# Mutating a minibinder against Streptococcus RuvC

The target is the crossover junction endodeoxyribonuclease RuvC from Streptococcus, or possibly one domain of it.

Target sequence: MSNLVLSLDISTSGTGWALFKGSDLIQSGVLKHKSKSYFERGRYMASQLGLIQSRALKKYDCYFSTIAVEKNSVMEPNQQSMLKIGIVTGIILGRLIADNVVFINVSTWRKHWKFSYKDRSKKAMK

Starting minibinder: MEEEIRALAGAIDTPAGALAVIRAFIEMVKQLREKGDEGSRSYFVKVLRIFIEYFEEHYPEEDVEEVLRELRRVRR

Modelled complex:
Amino acid sequence: MSNLVLSLDISTSGTGWALFKGSDLIQSGVLKHKSKSYFERGRYMASQLGLIQSRALKKYDCYFSTIAVEKNSVMEPNQQSMLKIGIVTGIILGRLIADNVVFINVSTWRKHWKFSYKDRSKKAMK
Amino acid sequence: MEEEIRALAGAIDTPAGALAVIRAFIEMVKQLREKGDEGSRSYFVKVLRIFIEYFEEHYPEEDVEEVLRELRRVRR
């Protein structure tokens, strides 16, 4: 049984993502779309993450155990920006299937990521 | 403002999407409360209420009950 974790750093302009199996980084990327409509950008990003989910399901025969979302930033300059991020977050998460969804702090995730990637070079050679 | 928020709620056309948006706004309210930004917290509490009311009006009762059950879990 695979422990698949999808981490997401969501914004209205793009979404950083990383797929982990256990402590190993399997794949990562950034999703962007050229549209003036944040709805369309959100739907594109959700669709692409859905494809990532489908490929992972085909390869590992499981859905994500956890989706880890960087906490929505209350550092946005206004309420409208925060509203848009909430909508995009929901559009994305509504497309995905996971046992657990958590909102996490960036610094905590960065420490885990640094530790994890030091091990990757040995495993990636296999 | 209420009309605009209801229009956004209507654009979310599945129960799974609606639930996910509500979860995102609950997280936002939690973060705003921790930050002490009462003006923005109050604003997003209103947004959340409008979304929930819209969901209750436009989805089958069994879907609404599922959302409410999930909201109780997330709020804790």

All structures and binding effects here are computed estimates, and it would take experiments to confirm them.

## Trial 1: Glutamine in place of Ala20, glycine in place of Ala24

Both alanines sit on the binder's second helix. Ala20 rests against the target's Gly90 and Leu93, and Ala24 against its Gly86 and Thr89.

The mutant scores below the starting design, which remains the template, the design to build on. Gln20 keeps only Leu93, while Gly24 loses its old partners and just grazes target Phe103. Glutamine may fit poorly, or glycine may leave a gap and loosen the helix.

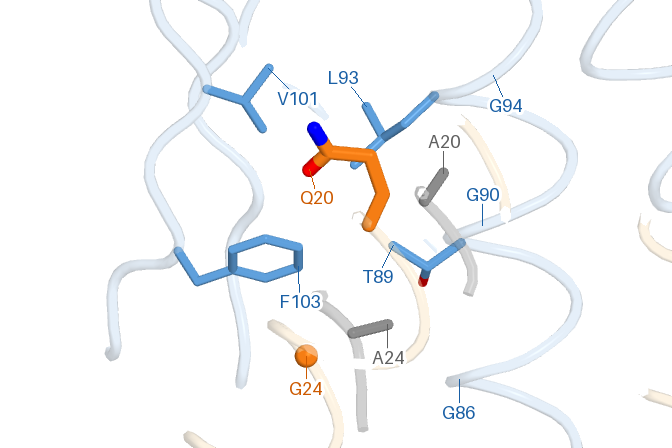
Glutamine in place of Ala20 and glycine in place of Ala24, with old side chains gray, new ones orange, and target residues including Gly86, Thr89, Gly90 and Leu93 blue. In every panel, a dashed line is a polar contact in that particular model; a bond that most other predictions lack is treated as absent in the text.

## Trial 2: Valine in place of Ile5, alanine in place of Gln31

Ile5, on the binder's first helix, touches target Leu83. Gln31, on the second, lies against target Lys71.

This pair comes out behind in the prediction and is dropped. Val5 makes no lasting contact and Ala31 only brushes target Met75, although binder Leu8 picks up target Ile87. Lost reach at either position could be responsible.

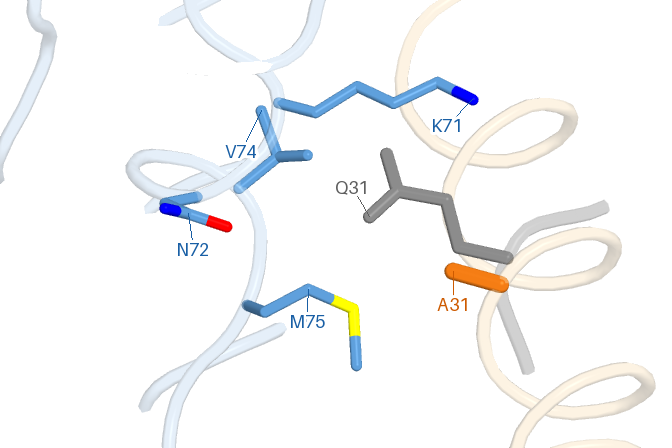
Alanine in place of Gln31, beside target Lys71, Val74 and Met75.

## Trial 3: Valine in place of Phe51

Phe51 extends from the binder's third helix to target Ile87.

By the model, the valine version is less likely to bind, so Phe51 stays. Val51 has no stable hold on the target, and binder Ile5 loses target Leu83, while binder Leu8 again finds Ile87. The large ring may help position the binder's own helices as well as touching the target.

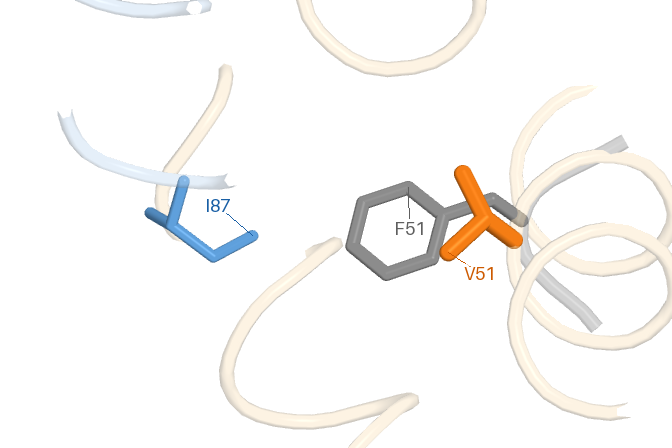
Valine in place of Phe51, with target Ile87.

## Trial 4: Aspartate in place of Gly17, glycine in place of Ala20

Early in the binder's second helix, Gly17 skims target Gly90 and Gly94, while Ala20 leans on target Gly90 and Leu93.

The design scores above the template, and both mutations carry forward. Asp17 forms a salt bridge with target Arg95 and meets target Ile91, while Gly20 only brushes Gly90 and Gly94. Binder Leu8 gains target Ile87 as binder Ile5 and Phe51 lose their contacts. The charge pair is a plausible cause, though glycine might also let the helices sit closer.

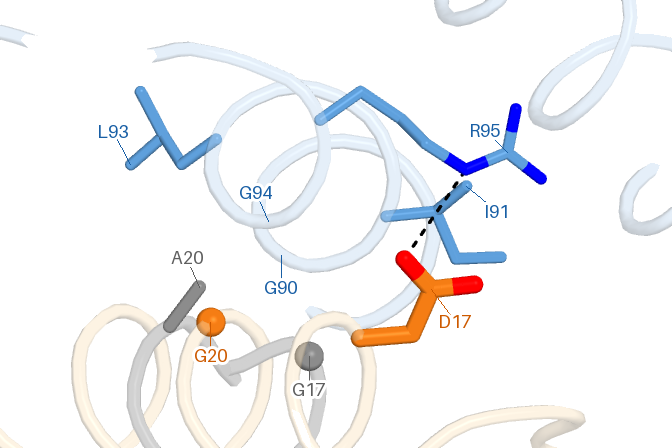
Aspartate in place of Gly17 and glycine in place of Ala20, near target Gly90, Ile91, Gly94 and Arg95.

## Trial 5: Glutamate in place of Met28, aspartate in place of Phe44

Met28, on the binder's second helix, nestles against target Val74 and Met82. Phe44, on the third, covers target Gln79, Met82 and Leu83.

The prediction puts this design far behind, and it is discarded. The binder shifts, with Glu28 forming a salt bridge to target Lys71 and Asp44 left without a steady partner. Burying charges on a greasy patch means stripping away their water, a cost that probably outweighs the new bridge.

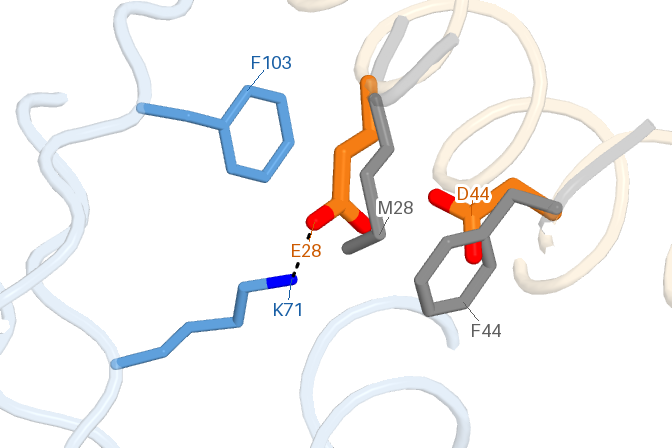
Glutamate in place of Met28 and aspartate in place of Phe44, with the old binder overlaid on the new pose and target Lys71 and Phe103 shown.

## Trial 6: Phenylalanine in place of Ile12, isoleucine in place of Ala24

Ile12, in the loop after the binder's first helix, touches target Phe39. In this template, Ala24 touches target Thr89.

The result is about level, so the template stands. Phe12 adds target Ile87 and Ile91, and Ile24 adds target Gly86, Gly90 and Phe103, while binder Leu8 loses Ile87. The contacts do not explain why broader packing earns nothing.

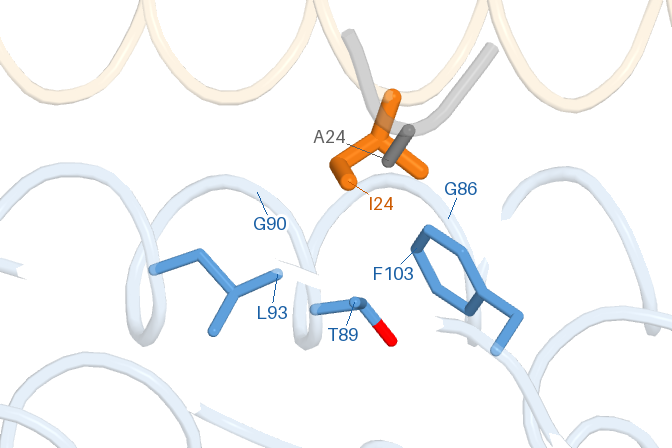
Isoleucine in place of Ala24, among target Gly86, Thr89, Gly90 and Phe103.

## Trial 7: Threonine in place of Val21, valine in place of Ala24

From the binder's second helix, Val21 meets target Ile87 and Gly90, and Ala24 meets target Thr89.

The model finds binding about as likely as before, and neither mutation is kept. Thr21 loses Ile87, but Val24 adds target Gly86 and Gly90, and binder Val47 and Phe51 reach target Leu83 and Ile87, respectively. These modest changes may offset each other or simply matter little.

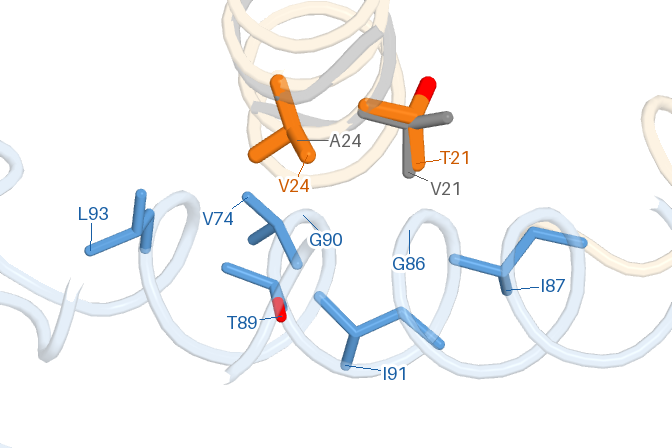
Threonine in place of Val21 and valine in place of Ala24, facing target Gly86, Ile87, Thr89 and Gly90.

## Trial 8: Lysine in place of Leu32, leucine in place of Phe44

Leu32, on the binder's second helix, shares target Met82 with Phe44, which also spans target Gln79 and Leu83.

This design roughly ties with the template and is set aside. Leu44 holds only Met82, while Lys32 hydrogen bonds to the backbone of target Val74 and Glu76. Among other gains, the backbone of binder Ala11 bonds to target Arg43. The new contacts may make up for the smaller side chain at 44, which is still hydrophobic.

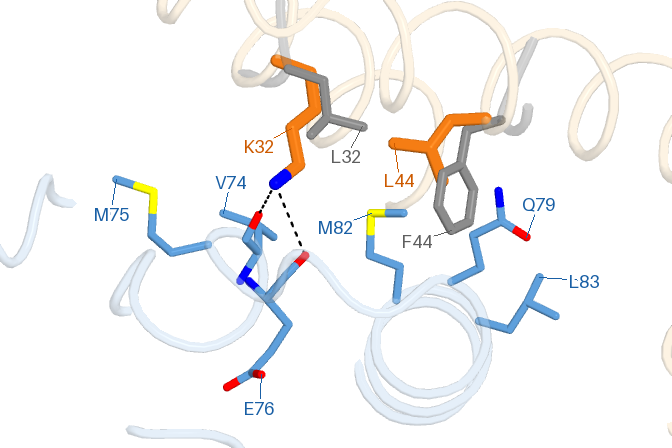
Lysine in place of Leu32 and leucine in place of Phe44, with target Val74, Glu76, Gln79, Met82 and Leu83.

## Trial 9: Glutamine in place of Met28

Binder Met28 lies against target Val74 and Met82. Glutamine has a similar length but ends in a neutral, polar amide.

The mutant comes out ahead in the prediction and becomes the template. Gln28 keeps both contacts and adds hydrogen bonds to the backbone of the same residues. Binder Gln31 also gains a bond to the backbone of target Lys71. Glutamine likely fills methionine's space while satisfying backbone groups at the edge of the greasy patch.

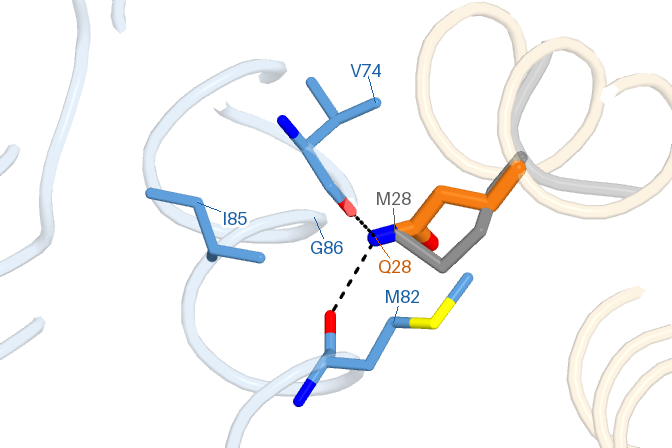
Glutamine in place of Met28, beside target Val74 and Met82.

## Trial 10: Tryptophan in place of Glu27

Glu27, on the binder's second helix, rests on target Phe103.

Predicted binding is essentially unchanged, and glutamate stays. Trp27 spreads across target Lys71, Val74, Met75 and Phe103, but binder Gln31 loses its hold on Lys71, and binder Glu34 loses its salt bridge to that lysine. The ring seems to trade existing interactions for others of similar worth.

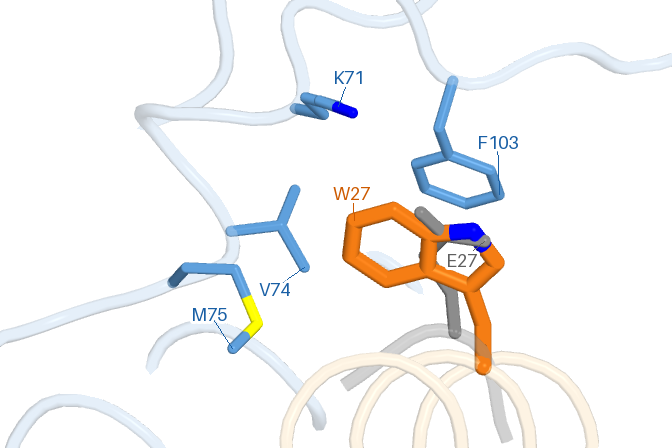
Tryptophan in place of Glu27, with target Lys71, Val74, Met75 and Phe103.

## Trial 11: Methionine in place of Gln28, phenylalanine in place of Tyr43

Binder Gln28 bonds to the backbone of target Val74 and Met82, and Tyr43, on the third helix, touches target Gln79.

The pair scores below the template and is not kept. Phe43 still touches Gln79, whereas Met28 meets target Met82 and Gly86 without the hydrogen bonds. Given trial 9, losing the amide is the likelier cause, though tyrosine's hydroxyl could contribute.

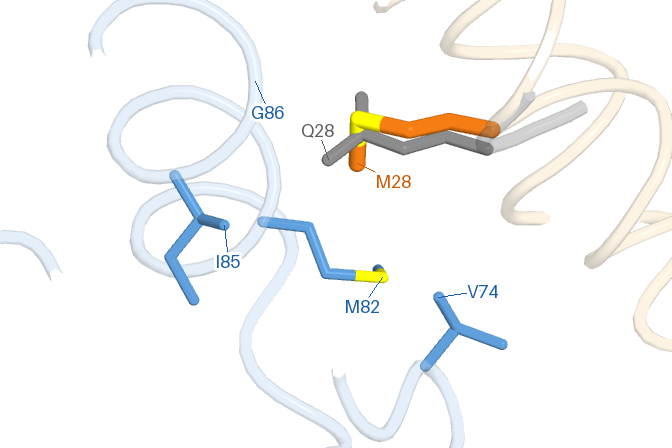
Methionine in place of Gln28, near target Val74, Met82 and Gly86.

## Trial 12: Glutamate in place of Val21

Binder Val21 sits against Ile87 and Gly90 on a target helix.

With glutamate there, the design is less likely to bind, by the model, and valine stays. The binder adopts a different pose, in which Glu21 touches target Tyr117. The original nonpolar site probably cannot accommodate a longer, charged side chain.

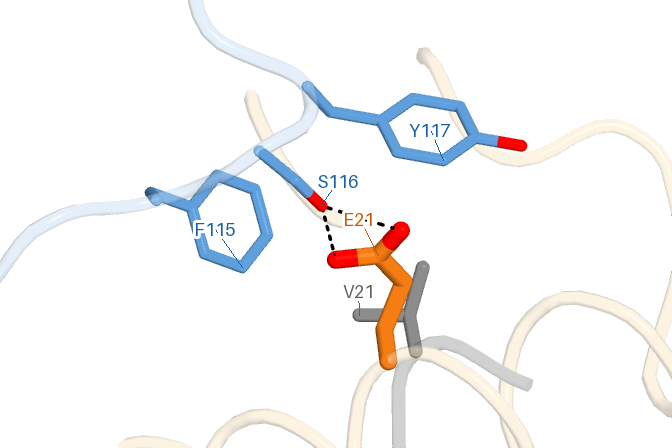
Glutamate in place of Val21, with the old binder overlaid on the new pose, near target Phe115, Ser116 and Tyr117.

## Trial 13: Methionine in place of Gln28, glutamate in place of Gln31

Both binder glutamines bond to the target's backbone, Gln28 at Val74 and Met82, and Gln31 at Lys71. Gln31 also touches target Met75.

This variant falls behind in the prediction, leaving the template unchanged. Glu31 keeps its packing and forms a salt bridge with Lys71, but Met28 retains only Met82 and the backbone bonds vanish. Binder Glu34 also loses its bridge to Lys71, so the new charge pair may merely replace an old one.

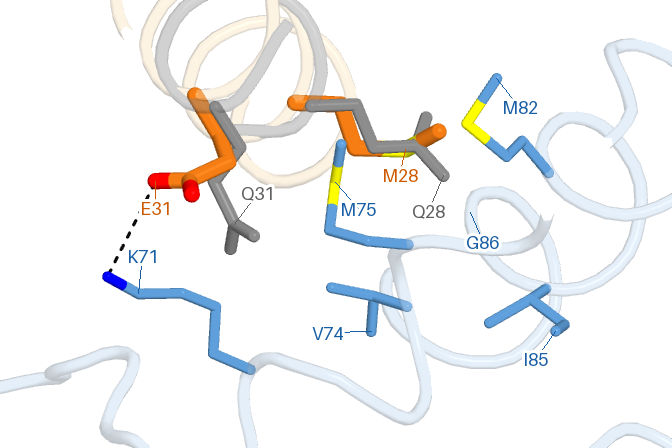
Methionine in place of Gln28 and glutamate in place of Gln31, with target Lys71, Val74, Met75 and Met82.

## Trial 14: Serine in place of Gln28

Binder Gln28 provides both packing and hydrogen bonds at target Val74 and Met82. Serine is also polar, but shorter.

Serine scores below glutamine and is dropped. It makes only glancing contact with those residues, and binder Phe44 loses target Gln79. Polarity alone appears insufficient without the length to reach the target's backbone.

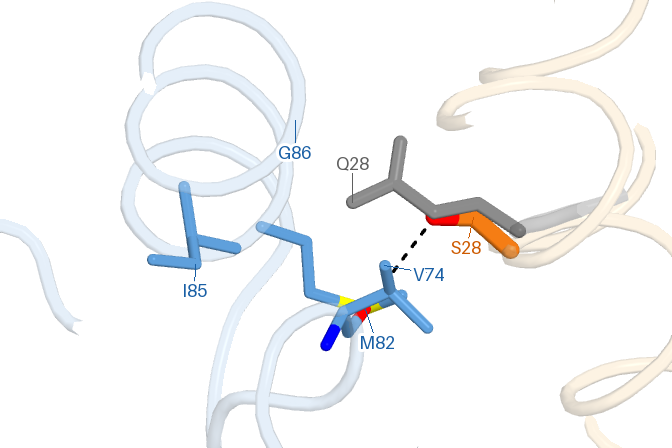
Serine in place of Gln28, beside target Val74 and Met82.

## Trial 15: Leucine in place of Ala16, glutamine in place of Glu27

On the binder's second helix, Ala16 grazes target Gly94 and Glu27 lies on target Phe103.

The prediction hardly moves, and the template is retained. Leu16 still only grazes Gly94, and Gln27 keeps Phe103. Neither bulk at 16 nor charge at 27 seems to matter much.

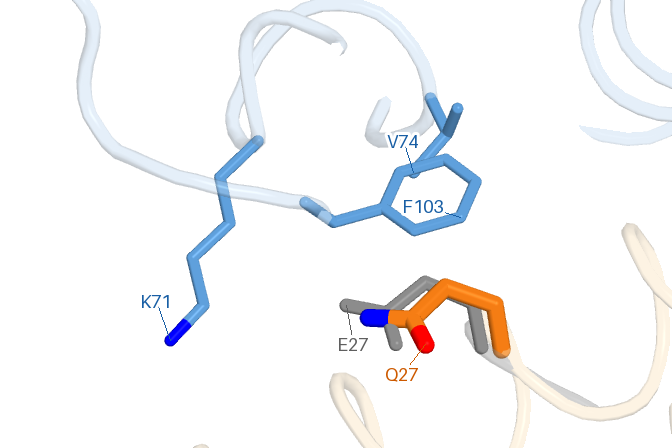
Glutamine in place of Glu27, with target Lys71, Val74 and Phe103.

## Trial 16: Glutamine in place of Ala11, serine in place of Glu65

Ala11, on the binder's first helix, touches target Phe39. Glu65, on the fourth, has no regular contact with the target.

The model rates this design more likely to bind, and it becomes the template. Gln11 keeps Phe39, and its backbone hydrogen bonds to target Arg43. Binder Asp13 settles against Arg43 and binder Asp17 against target Ile91, although binder Gln31 loses its backbone bond. A snugger fit around Arg43 may explain the gain. Ser65 makes no steady contact, but an indirect effect cannot be excluded.

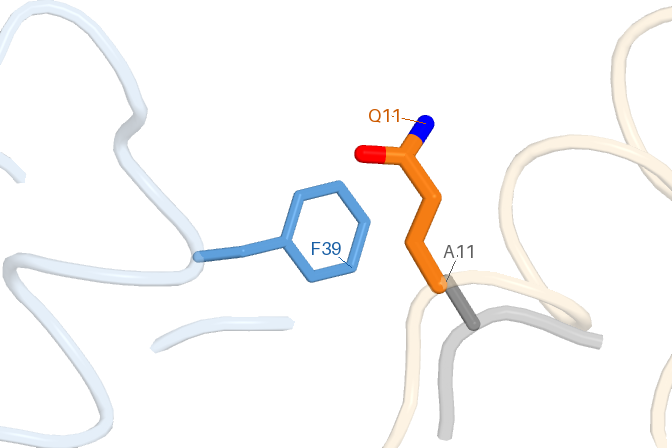
Glutamine in place of Ala11, next to target Phe39.

## Trial 17: Threonine in place of Val21, valine in place of Ala24

The mutations from trial 7 return on the current template, where binder Val21 touches target Ile87 and Gly90, and Ala24 touches target Gly86 and Thr89.

The two designs score about the same, so the template holds. Thr21 keeps both partners this time, Val24 adds Gly90, and binder Phe51 regains Ile87. This surface apparently tolerates small, uncharged substitutes without rewarding them.

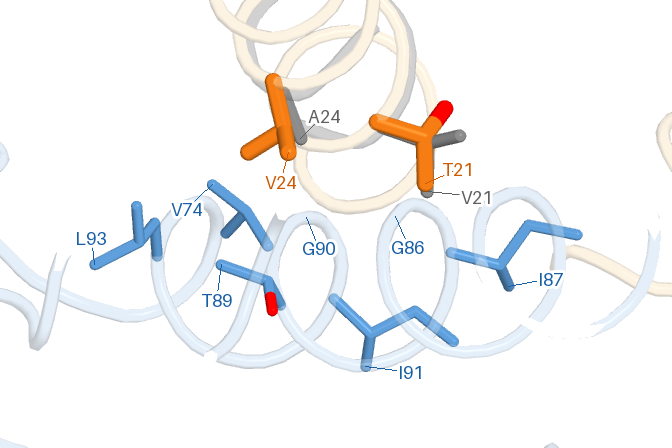
Threonine in place of Val21 and valine in place of Ala24, alongside target Gly86, Ile87, Thr89 and Gly90.

## The resulting design

The best design is the one from trial 16, which scores far above the start and has a confidently predicted interface. It carries glutamine in place of Ala11, aspartate in place of Gly17, glycine in place of Ala20, glutamine in place of Met28 and serine in place of Glu65.

Final sequence: MEEEIRALAGQIDTPADALGVIRAFIEQVKQLREKGDEGSRSYFVKVLRIFIEYFEEHYPEEDVSEVLRELRRVRR

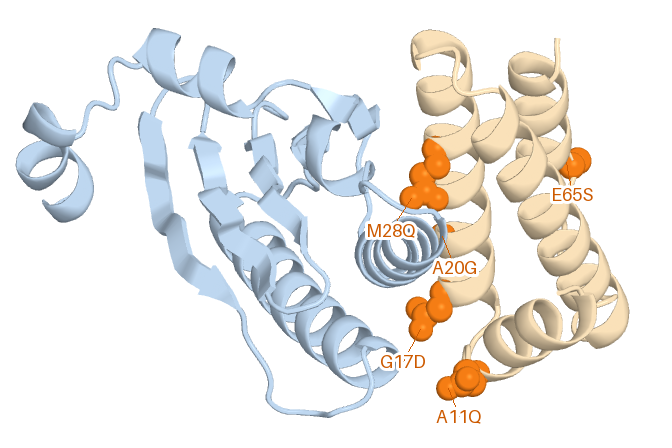
The whole final complex, with the target pale blue, the binder pale orange and side chains that differ from the start as orange spheres.

## What this target wants from a binder

The predictions favor a hydrophobic center laid along the target helix from Gln79 to Gly90. Binder Leu8, Val21, Phe25, Leu32 and Phe44 together cover target Met82, Leu83 and Ile87, while binder Tyr43 meets Gln79. Alanine is enough at binder position 24, where designs with valine or isoleucine do no better.

Around that center, they favor well-placed polar groups. The clearest case is glutamine at binder position 28, which is uncharged and long enough to bond to the backbone of target Val74 and Met82. Binder Asp17 pairs with target Arg95, and binder residues 11 to 13 engage target Phe39 and Arg43, though the mutations at 11 and 17 are each tested only alongside another.

The model disfavors negative charge at binder position 21, and strongly disfavors it at 28 and 44 together. Shortening binder Gln28 or Phe51 also sets a design back, as do the paired mutations that trim Ile5, Gln31 or Ala24. Extra bulk at 12, 16 or 27 brings no predicted gain in these trials, so a new contact is best weighed against whatever it displaces.